# Substitutions in a minibinder against a bacterial polymerase nucleotidyl transferase domain-containing protein

Target sequence: MPETKIIEVVKELNKIVKESYEGFIGSYLYGSQVKGTAHKESDIDIVLLFNSELTHRQERDLAGIIGNVEYKYDVFIDYHPYTMQQLKRNPFYYESVVEEGKYFDREAA

Starting binder: MTDEEKAERIKELIKENGLEIPPINIGSGVGLFEQLKNDEDREKLAKILSEVLGVKIIVPKTEEEKDKVFEIAKKYPKVFFLLQRKLKQ

Folding the sequences together gives this model.
């Protein structure tokens, strides 16, 4: 189960992304933070789910948003902005993210 | 060089060149340049990043150049995160 700080990070990130990106659907927390193998310096693995692919400029802006959250919480966020179609192209990745991950819909901010 | 060593070297060179970079909006790479107050400092930063990362980086002015800097930054996400942490003190 993810620590309280990690849940706060994901919820704040959801809030900021929701306000900036009309097509944002929600996020999946996955990897060590949900498997119970996380340590203090463990990455936070997040898929940010969008209804369509981001433009290059939107991706640059998102990187800035991620960086500011990383700064605030002193954590590294390994993020990927994907559509559901992109996730479904890799069945193993889909399983680890969608089926085994923890979902935070856009209103879970 | 490890990501930690690269971040430390970039920090050292920033300080040696008298650059003042707030530890915010670093993640795209482009934000580092935008936070500097003049073009002279931006050119120094471009040289520092080019030297340490081993790739040609110019001061980005057009959207296409900003995309190129971002593509480079995406290859070193831990370096920029660690640099941010080191600049924080």
């Amino acid at each position: 189960m993810p620590e309280t700080k990690i849940i706060e990070v994901v919820k704040e990130l959801n809030k900021i992304v929701k306000e900036s990106y009309e097509g944002f659907i929600g996020s999946y927390l996955y990897g060590s933070q949900v498997k119970g193998t996380a340590h203090k310096e463990s990455d936070i693995d997040i898929v940010l789910l969008f209804n369509s692919e981001l433009t290059h400029r939107q991706e640059r802006d998102l990187a800035g948003i991620i960086g500011n959250v990383e700064y605030k919480y002193d954590v590294f966020i390994d993020y990927h902005p994907y559509t559901m179609q992109q996730l479904k192209r890799n069945p193993f990745y889909y399983e680890s993210v969608v089926e085994e991950g923890k979902y935070f819909d856009r209103e879970a901010a | 060089m490890t990501d930690e060593e690269k971040a430390e070297r970039i920090k050292e060179l920033i300080k040696e060149n008298g650059l003042e970079i707030p530890p915010i909006n670093i993640g795209s790479g482009v934000g580092l340049f935008e936070q500097l107050k003049n073009d002279e400092d931006r050119e120094k930063l471009a040289k520092i990043l080019s030297e340490v990362l081993g790739v040609k980086i110019i001061v980005p002015k057009t959207e296409e150049e900003k995309d190129k800097v971002f593509e480079i930054a995406k290859k070193y996400p831990k370096v920029f995160f660690l640099l941010q942490r080191k600049l924080k003190q």

All structures and outcomes here are computed predictions, and none has been confirmed by experiment.

## Proline 23 to valine, lysine 78 to serine, arginine 85 to asparagine

In the starting binder, which serves as the reference, Pro23 rests on target Tyr71. On helix 3, Lys78 pairs with target Asp43 and lies against Phe76, while Arg85 forms salt bridges with target Glu41 and Asp74.

The mutant shows far poorer predicted binding, so its substitutions are dropped. It has no reliable bound structure, plausibly because short, neutral side chains cannot pair with these acidic loops.

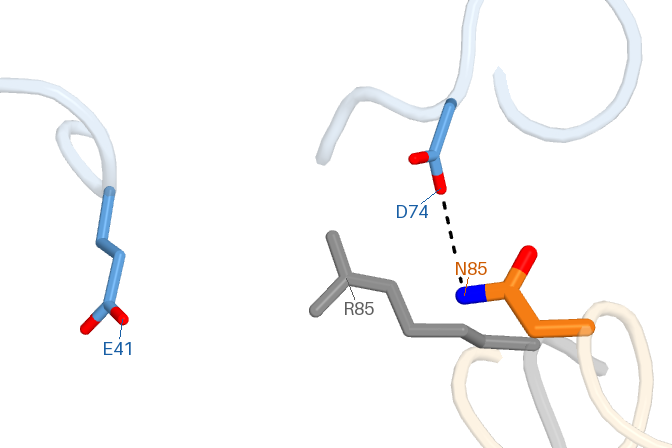
Arginine 85 to asparagine is shown near target Glu41 and Asp74, with the old side chain gray, the new one orange and target residues blue. In every panel, a dashed line is a polar contact in that particular model; the text goes by what most predictions agree on, which may be fewer bonds.

## Glutamate 63 to glutamine, lysine 74 to glutamate

Binder Glu63 and Lys74 form salt bridges with target Arg60 and Glu59, respectively.

The result is a large loss of predicted affinity, with no dependable placement on the target. Neutralizing one charge and reversing the other probably spoils the electrostatic match.

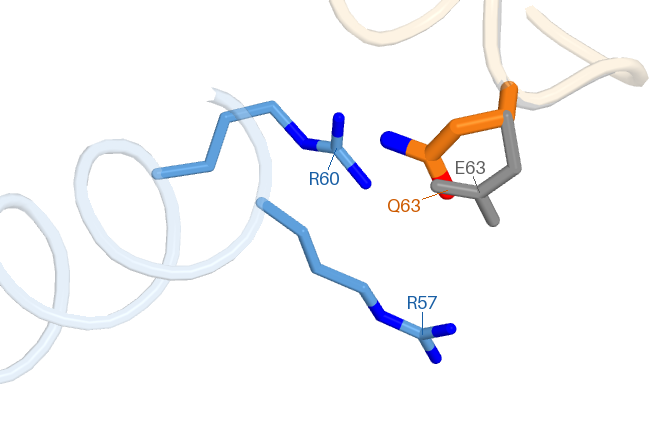
Glutamate 63 to glutamine is overlaid on the earlier pose, beside target Arg57 and Arg60.

## Serine 28 to valine, glutamate 63 to asparagine, phenylalanine 70 to histidine, proline 77 to leucine

Binder Ser28 grazes target Arg60 and Ala63, and Glu63 pairs with Arg60. Binder Phe70 covers target Glu59, Arg60 and Ala63, while Pro77 meets Phe76.

Against the target, this mutant is predicted to perform far worse than the reference. Val28 meets target Ala63, Asn63 touches Arg57 and hydrogen-bonds to Arg60, and Leu77 still meets Phe76, but His70 retains only Arg60. The binder shifts and loses contacts with target Gly67, Asn68 and Tyr71, perhaps because the polar ring seats it less well.

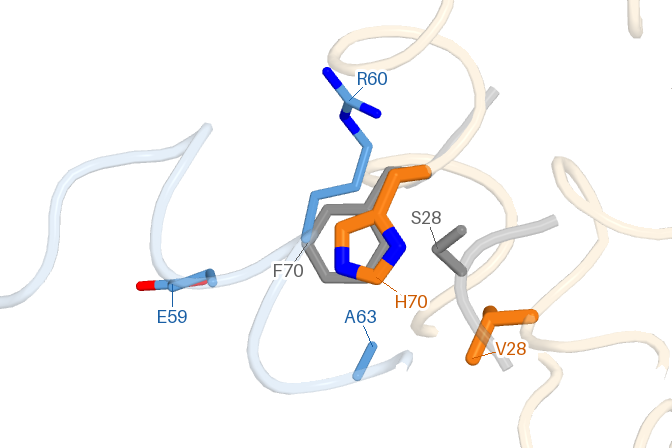
Phenylalanine 70 to histidine and serine 28 to valine appear with target Glu59, Arg60 and Ala63.

## Aspartate 67 to methionine, proline 77 to leucine, glutamine 84 to alanine, lysine 88 to glutamate

Binder Asp67 touches target His56 and pairs with Arg60, and Pro77 meets Phe76. Binder Gln84 and Lys88 lie against target Tyr71, hydrogen-bonding to the backbones of Gly67 and Tyr71, respectively.

Modeling suggests that the binder loses affinity. Met67, Leu77 and Glu88 preserve the packing, while Ala84 only brushes target Tyr71. The vanished salt bridge and hydrogen bonds are a likely cost.

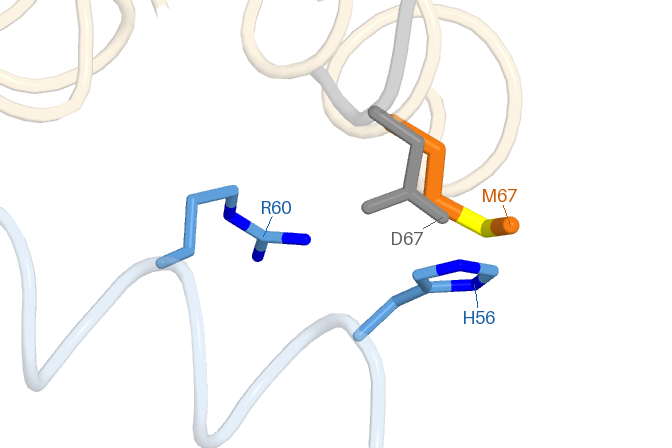
Aspartate 67 to methionine is drawn with target His56 and Arg60.

## Aspartate 67 to leucine, phenylalanine 70 to valine, arginine 85 to glutamine

Binder Asp67 engages target His56 and Arg60, Phe70 covers the neighboring helical surface, and Arg85 bridges target Glu41 and Asp74.

The model suggests that these substitutions greatly loosen binding, and it yields no credible complex. Removing charge pairs at both ends of the site while shrinking a hydrophobic contact may leave too little support.

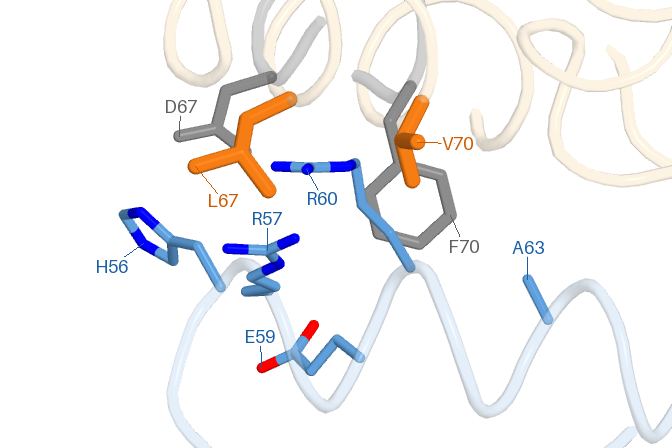
Phenylalanine 70 to valine and aspartate 67 to leucine are overlaid on the earlier pose near target His56, Glu59, Arg60 and Ala63.

## Isoleucine 24 to glutamine, glutamate 63 to glutamine, aspartate 67 to glutamine, phenylalanine 81 to isoleucine

Binder Ile24 leans on target Tyr71, Glu63 and Asp67 both pair with Arg60, and Phe81 nestles against target Glu70, Val75 and Phe76.

This mutant shows much poorer predicted binding and an uncertain position. Target Arg60 is deprived of its acidic partners, and the altered hydrophobic side chains may compound the loss.

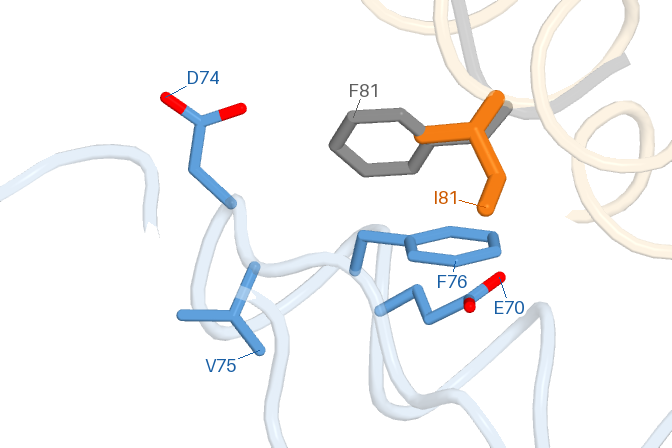
Phenylalanine 81 to isoleucine is overlaid on the earlier pose among target Glu70, Asp74, Val75 and Phe76.

## Lysine 66 to glutamate, phenylalanine 70 to tyrosine, phenylalanine 81 to alanine, arginine 85 to lysine

Binder Lys66 and Phe70 both lie against target Arg60. Further along helix 3, Phe81 sits by target Phe76 and Arg85 pairs with Glu41 and Asp74.

Predicted affinity falls steeply, and no trustworthy complex emerges. Alanine probably leaves a gap where the Phe81 ring sat, although even the conservative substitutions could contribute.

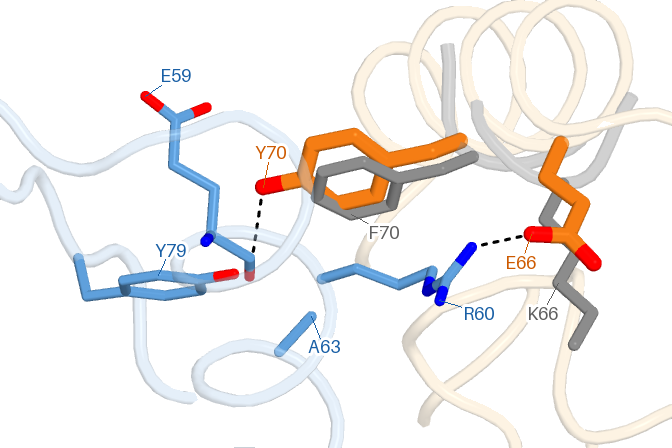
Phenylalanine 70 to tyrosine and lysine 66 to glutamate appear with target Glu59, Arg60, Ala63 and Tyr79.

## Glutamate 63 to asparagine, phenylalanine 70 to aspartate

Binder Glu63 pairs with target Arg60, while Phe70 spans Glu59, Arg60 and Ala63.

In the prediction, the mutant performs far worse than the reference and finds no settled position. Asparagine cannot form the salt bridge, and aspartate would put a negative charge near target Glu59 where a hydrophobic ring used to lie.

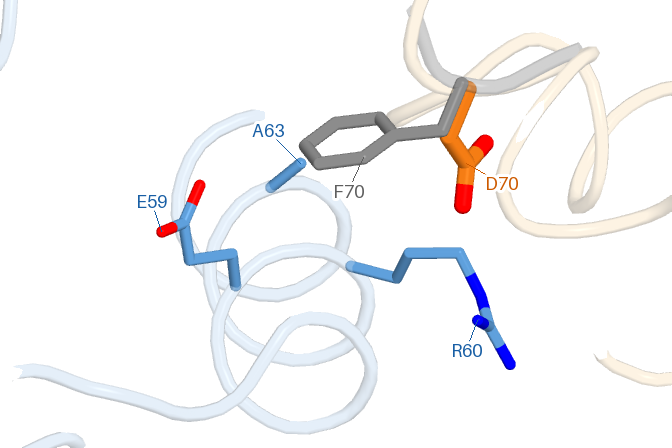
Phenylalanine 70 to aspartate is overlaid on the earlier pose beside target Glu59, Arg60 and Ala63.

## Valine 30 to leucine, phenylalanine 70 to isoleucine

The binder's loop residue Val30 just reaches target Arg60, which Phe70 also contacts.

Modeling suggests that the binder loses much of its affinity, leaving its placement unresolved. Both substitutions preserve hydrophobicity, so shape probably matters: a branched side chain may not replace the flat ring, though Leu30 could share responsibility.

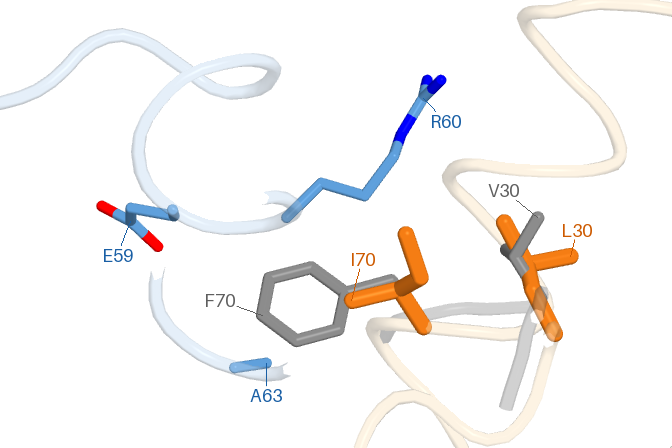
Phenylalanine 70 to isoleucine and valine 30 to leucine are shown with target Glu59, Arg60 and Ala63.

## Lysine 6 to isoleucine, aspartate 67 to asparagine

Binder Lys6, on helix 1, makes no lasting target contact. Binder Asp67 touches target His56 and pairs with Arg60.

The modeled complex suggests tighter binding, and this mutant becomes the reference. Asn67 keeps target His56 and now hydrogen-bonds to Arg60, while Ile6 remains out of contact. A charge at 67 thus seems dispensable here, but the contacts do not explain the gain.

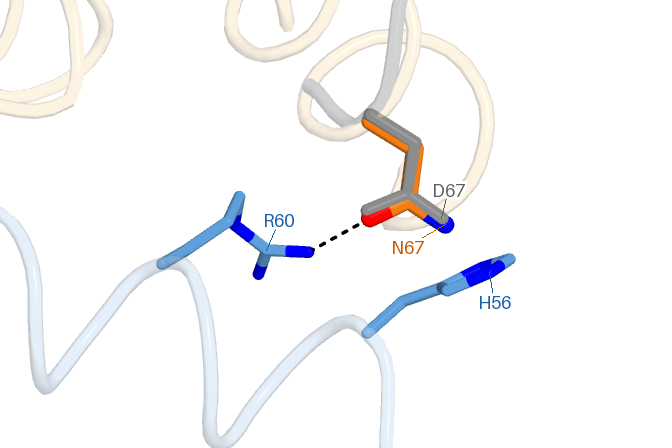
Aspartate 67 to asparagine is shown beside target His56 and Arg60.

## Isoleucine 21 to valine, asparagine 25 to leucine, valine 30 to glutamate

In the binder's loop, Ile21 has no steady partner, Asn25 makes a backbone hydrogen bond with target Asn68, and Val30 skims Arg60.

The mutant shows better predicted binding and takes over as the reference. Val21 stays out of contact and Leu25 only grazes target Asn68, but Glu30 lies against Arg60 and forms a salt bridge with it. That pairing plausibly outweighs the lost hydrogen bond.

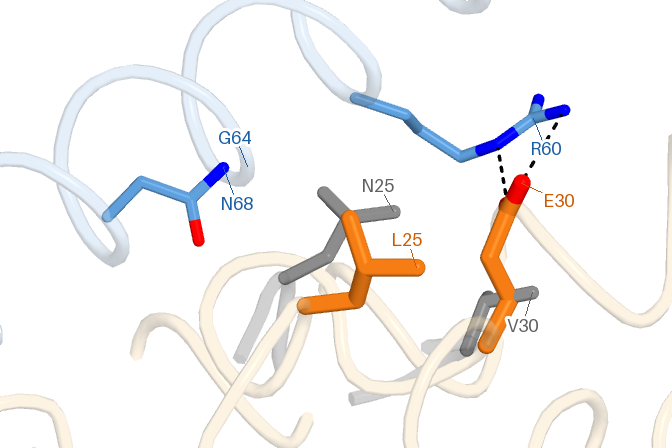
Asparagine 25 to leucine and valine 30 to glutamate appear with target Arg60, Gly64 and Asn68.

## Glycine 27 to alanine, lysine 37 to glutamate, isoleucine 58 to glutamate, proline 77 to arginine

Binder Gly27 brushes target Ala63, Lys37 and Ile58 have no steady partners, and Pro77 meets target Phe76.

Predicted affinity rises, making this the new reference. Arg77 pairs with target Glu70, lies against Phe76 and Tyr79, and hydrogen-bonds to the backbone of Ile77. Its reach and charge offer the likeliest explanation, since the other substitutions add no direct contacts, though it is not tested alone. Elsewhere, binder Ile26 settles on target Gly67, Pro23 leaves target Tyr71, and binder Glu71 approaches the like-charged target Glu59.

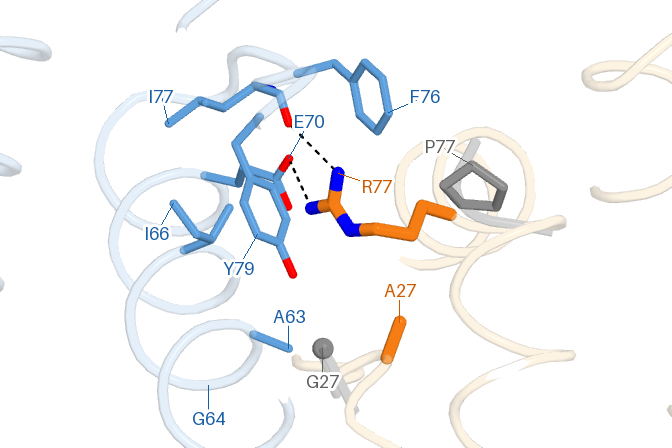
Proline 77 to arginine and glycine 27 to alanine are drawn with target Ala63, Glu70, Phe76, Ile77 and Tyr79.

## Asparagine 67 to alanine, phenylalanine 70 to asparagine, lysine 78 to histidine, lysine 88 to tyrosine

Binder Asn67 and Phe70 flank target Arg60, Lys78 engages Asp43 and Phe76, and Lys88 holds Tyr71.

This mutant is predicted to perform far worse than the reference. Ala67 loses contact, Asn70 hardly reaches target Glu59, His78 keeps only Phe76, and Tyr88 makes only a backbone hydrogen bond with Tyr71. Binder Glu63 also loses its salt bridges. New contacts from binder Glu34 to target Arg60 and Gln89 to Tyr71 apparently cannot compensate.

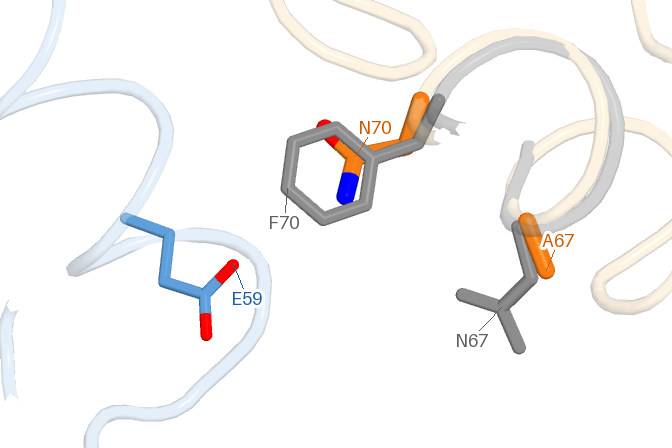
Phenylalanine 70 to asparagine and asparagine 67 to alanine appear near target Glu59, with the old binder overlaid on the new pose.

## Glutamate 63 to aspartate, lysine 66 to tyrosine, arginine 77 to tyrosine

Binder Glu63 bridges target Arg57 and Arg60, Lys66 lies against Arg60 despite their like charges, and Arg77 pairs with target Glu70.

Modeling suggests a large loss of affinity, although most contacts survive. Asp63 retains its bridges, Tyr66 rests on target Arg60, and Tyr77 keeps the packing and backbone bond. Its link to target Glu70 becomes an ordinary hydrogen bond, which may matter, as may contacts lost by binder Ile26, Ser28 and Phe81.

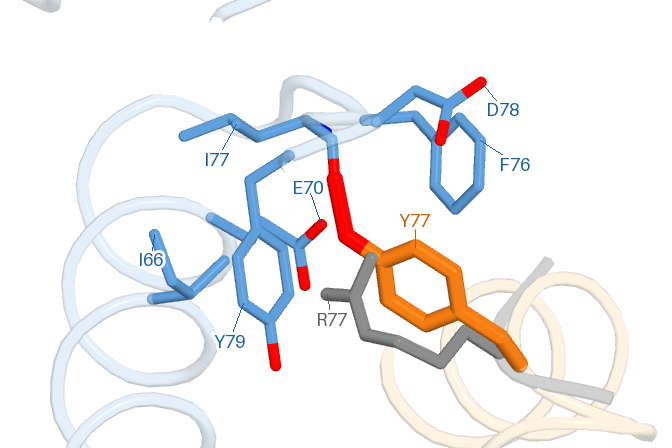
Arginine 77 to tyrosine is shown among target Glu70, Phe76, Ile77 and Tyr79.

## Asparagine 67 to glutamate, arginine 85 to proline

Binder Asn67 touches target His56 and hydrogen-bonds to Arg60. Binder Arg85 pairs with target Glu41 and Asp74, also bonding to the latter's backbone.

The modeled complex suggests much looser binding. Glu67 gains a salt bridge to target Arg60, but Pro85 merely grazes Tyr71. Proline abandons the acidic partners and may distort helix 3, probably outweighing the new bridge.

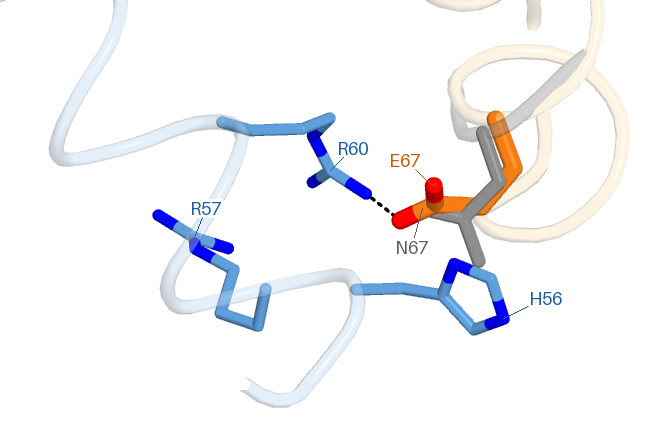
Asparagine 67 to glutamate is drawn with target His56, Arg57 and Arg60.

## Isoleucine 26 to leucine, glutamine 84 to glutamate, lysine 88 to methionine

Binder Ile26 rests on target Gly67. Binder Gln84 and Lys88 lie against target Tyr71, with Lys88 hydrogen-bonding to its backbone.

The mutant shows poorer predicted binding. Glu84 and Met88 still meet target Tyr71, but the hydrogen bond disappears and Leu26 loses contact. Either loss could contribute, as could added negative charge near an acidic surface.

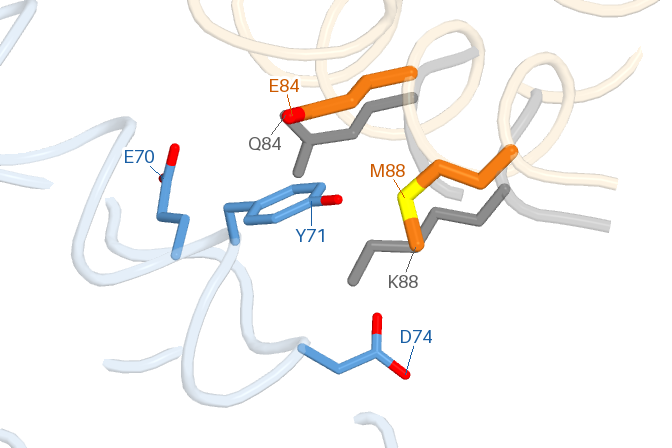
Lysine 88 to methionine and glutamine 84 to glutamate appear with target Glu70, Tyr71 and Asp74.

## Isoleucine 26 to histidine, glutamate 63 to tyrosine

Binder Ile26 covers target Gly67, and Glu63 bridges target Arg57 and Arg60.

Predicted affinity drops sharply. His26 only skims target Gly64 and Asn68, Tyr63 scarcely reaches the arginines, and binder Lys66 leaves Arg60. Losing both close packing and charge pairing is the probable cause.

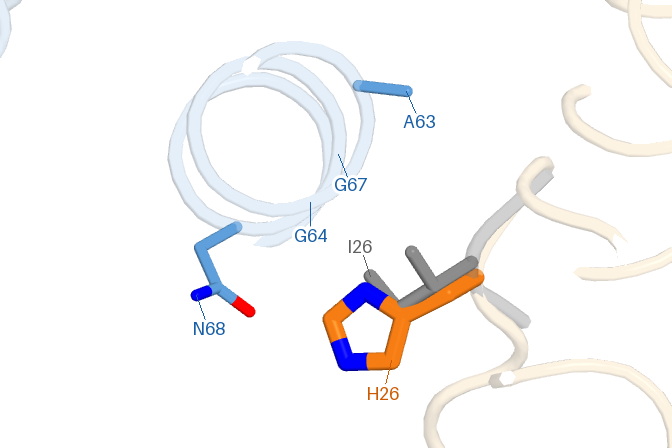
Isoleucine 26 to histidine is shown near target Ala63, Gly64, Gly67 and Asn68.

## The resulting binder and what the target favors

The best design carries Ile6, Val21, Leu25, Ala27, Glu30, Glu37, Glu58, Asn67 and Arg77. It has a confidently modeled interface and is predicted to bind far better than the starting binder.

Final sequence: MTDEEIAERIKELIKENGLEVPPILIASGEGLFEQLENDEDREKLAKILSEVLGVKIEVPKTEEEKNKVFEIAKKYRKVFFLLQRKLKQ

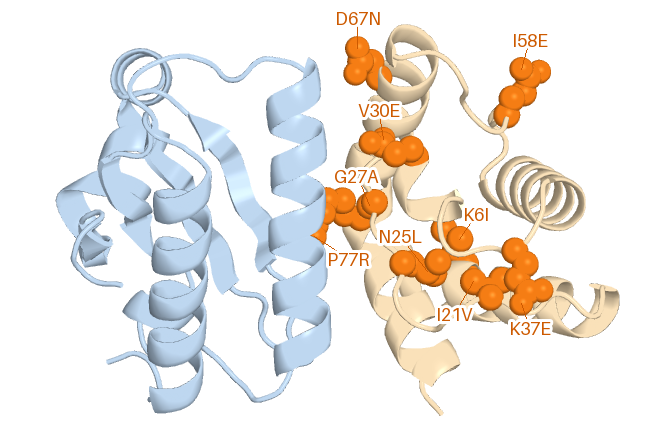
The final complex shows the target in pale blue, the binder in pale orange and side chains that differ from the start as orange spheres.

The predictions favor a binder whose helix 3 and adjacent loop match the target's pattern of charge. Target Arg60 suits glutamate at binder positions 30 and 63, with the latter also reaching Arg57, and a small polar asparagine at 67. The target's acids suit long, basic side chains: binder Lys74 for Glu59, Arg77 for Glu70, Lys78 for Asp43, and Arg85 for Glu41 and Asp74.

Among these charges, the favored packing comes from binder Phe70 over target Ala63, Phe81 beside Val75 and Phe76, and Ile26 on Gly67. Binder Ile24, Gln84 and Lys88 surround target Tyr71, with Lys88 donating a hydrogen bond to its backbone.

The predictions argue against replacing either phenylalanine, removing the acid at 63, neutralizing or reversing these basic residues, and placing proline at 85. Because every mutant combines substitutions, each single-position preference remains an inference.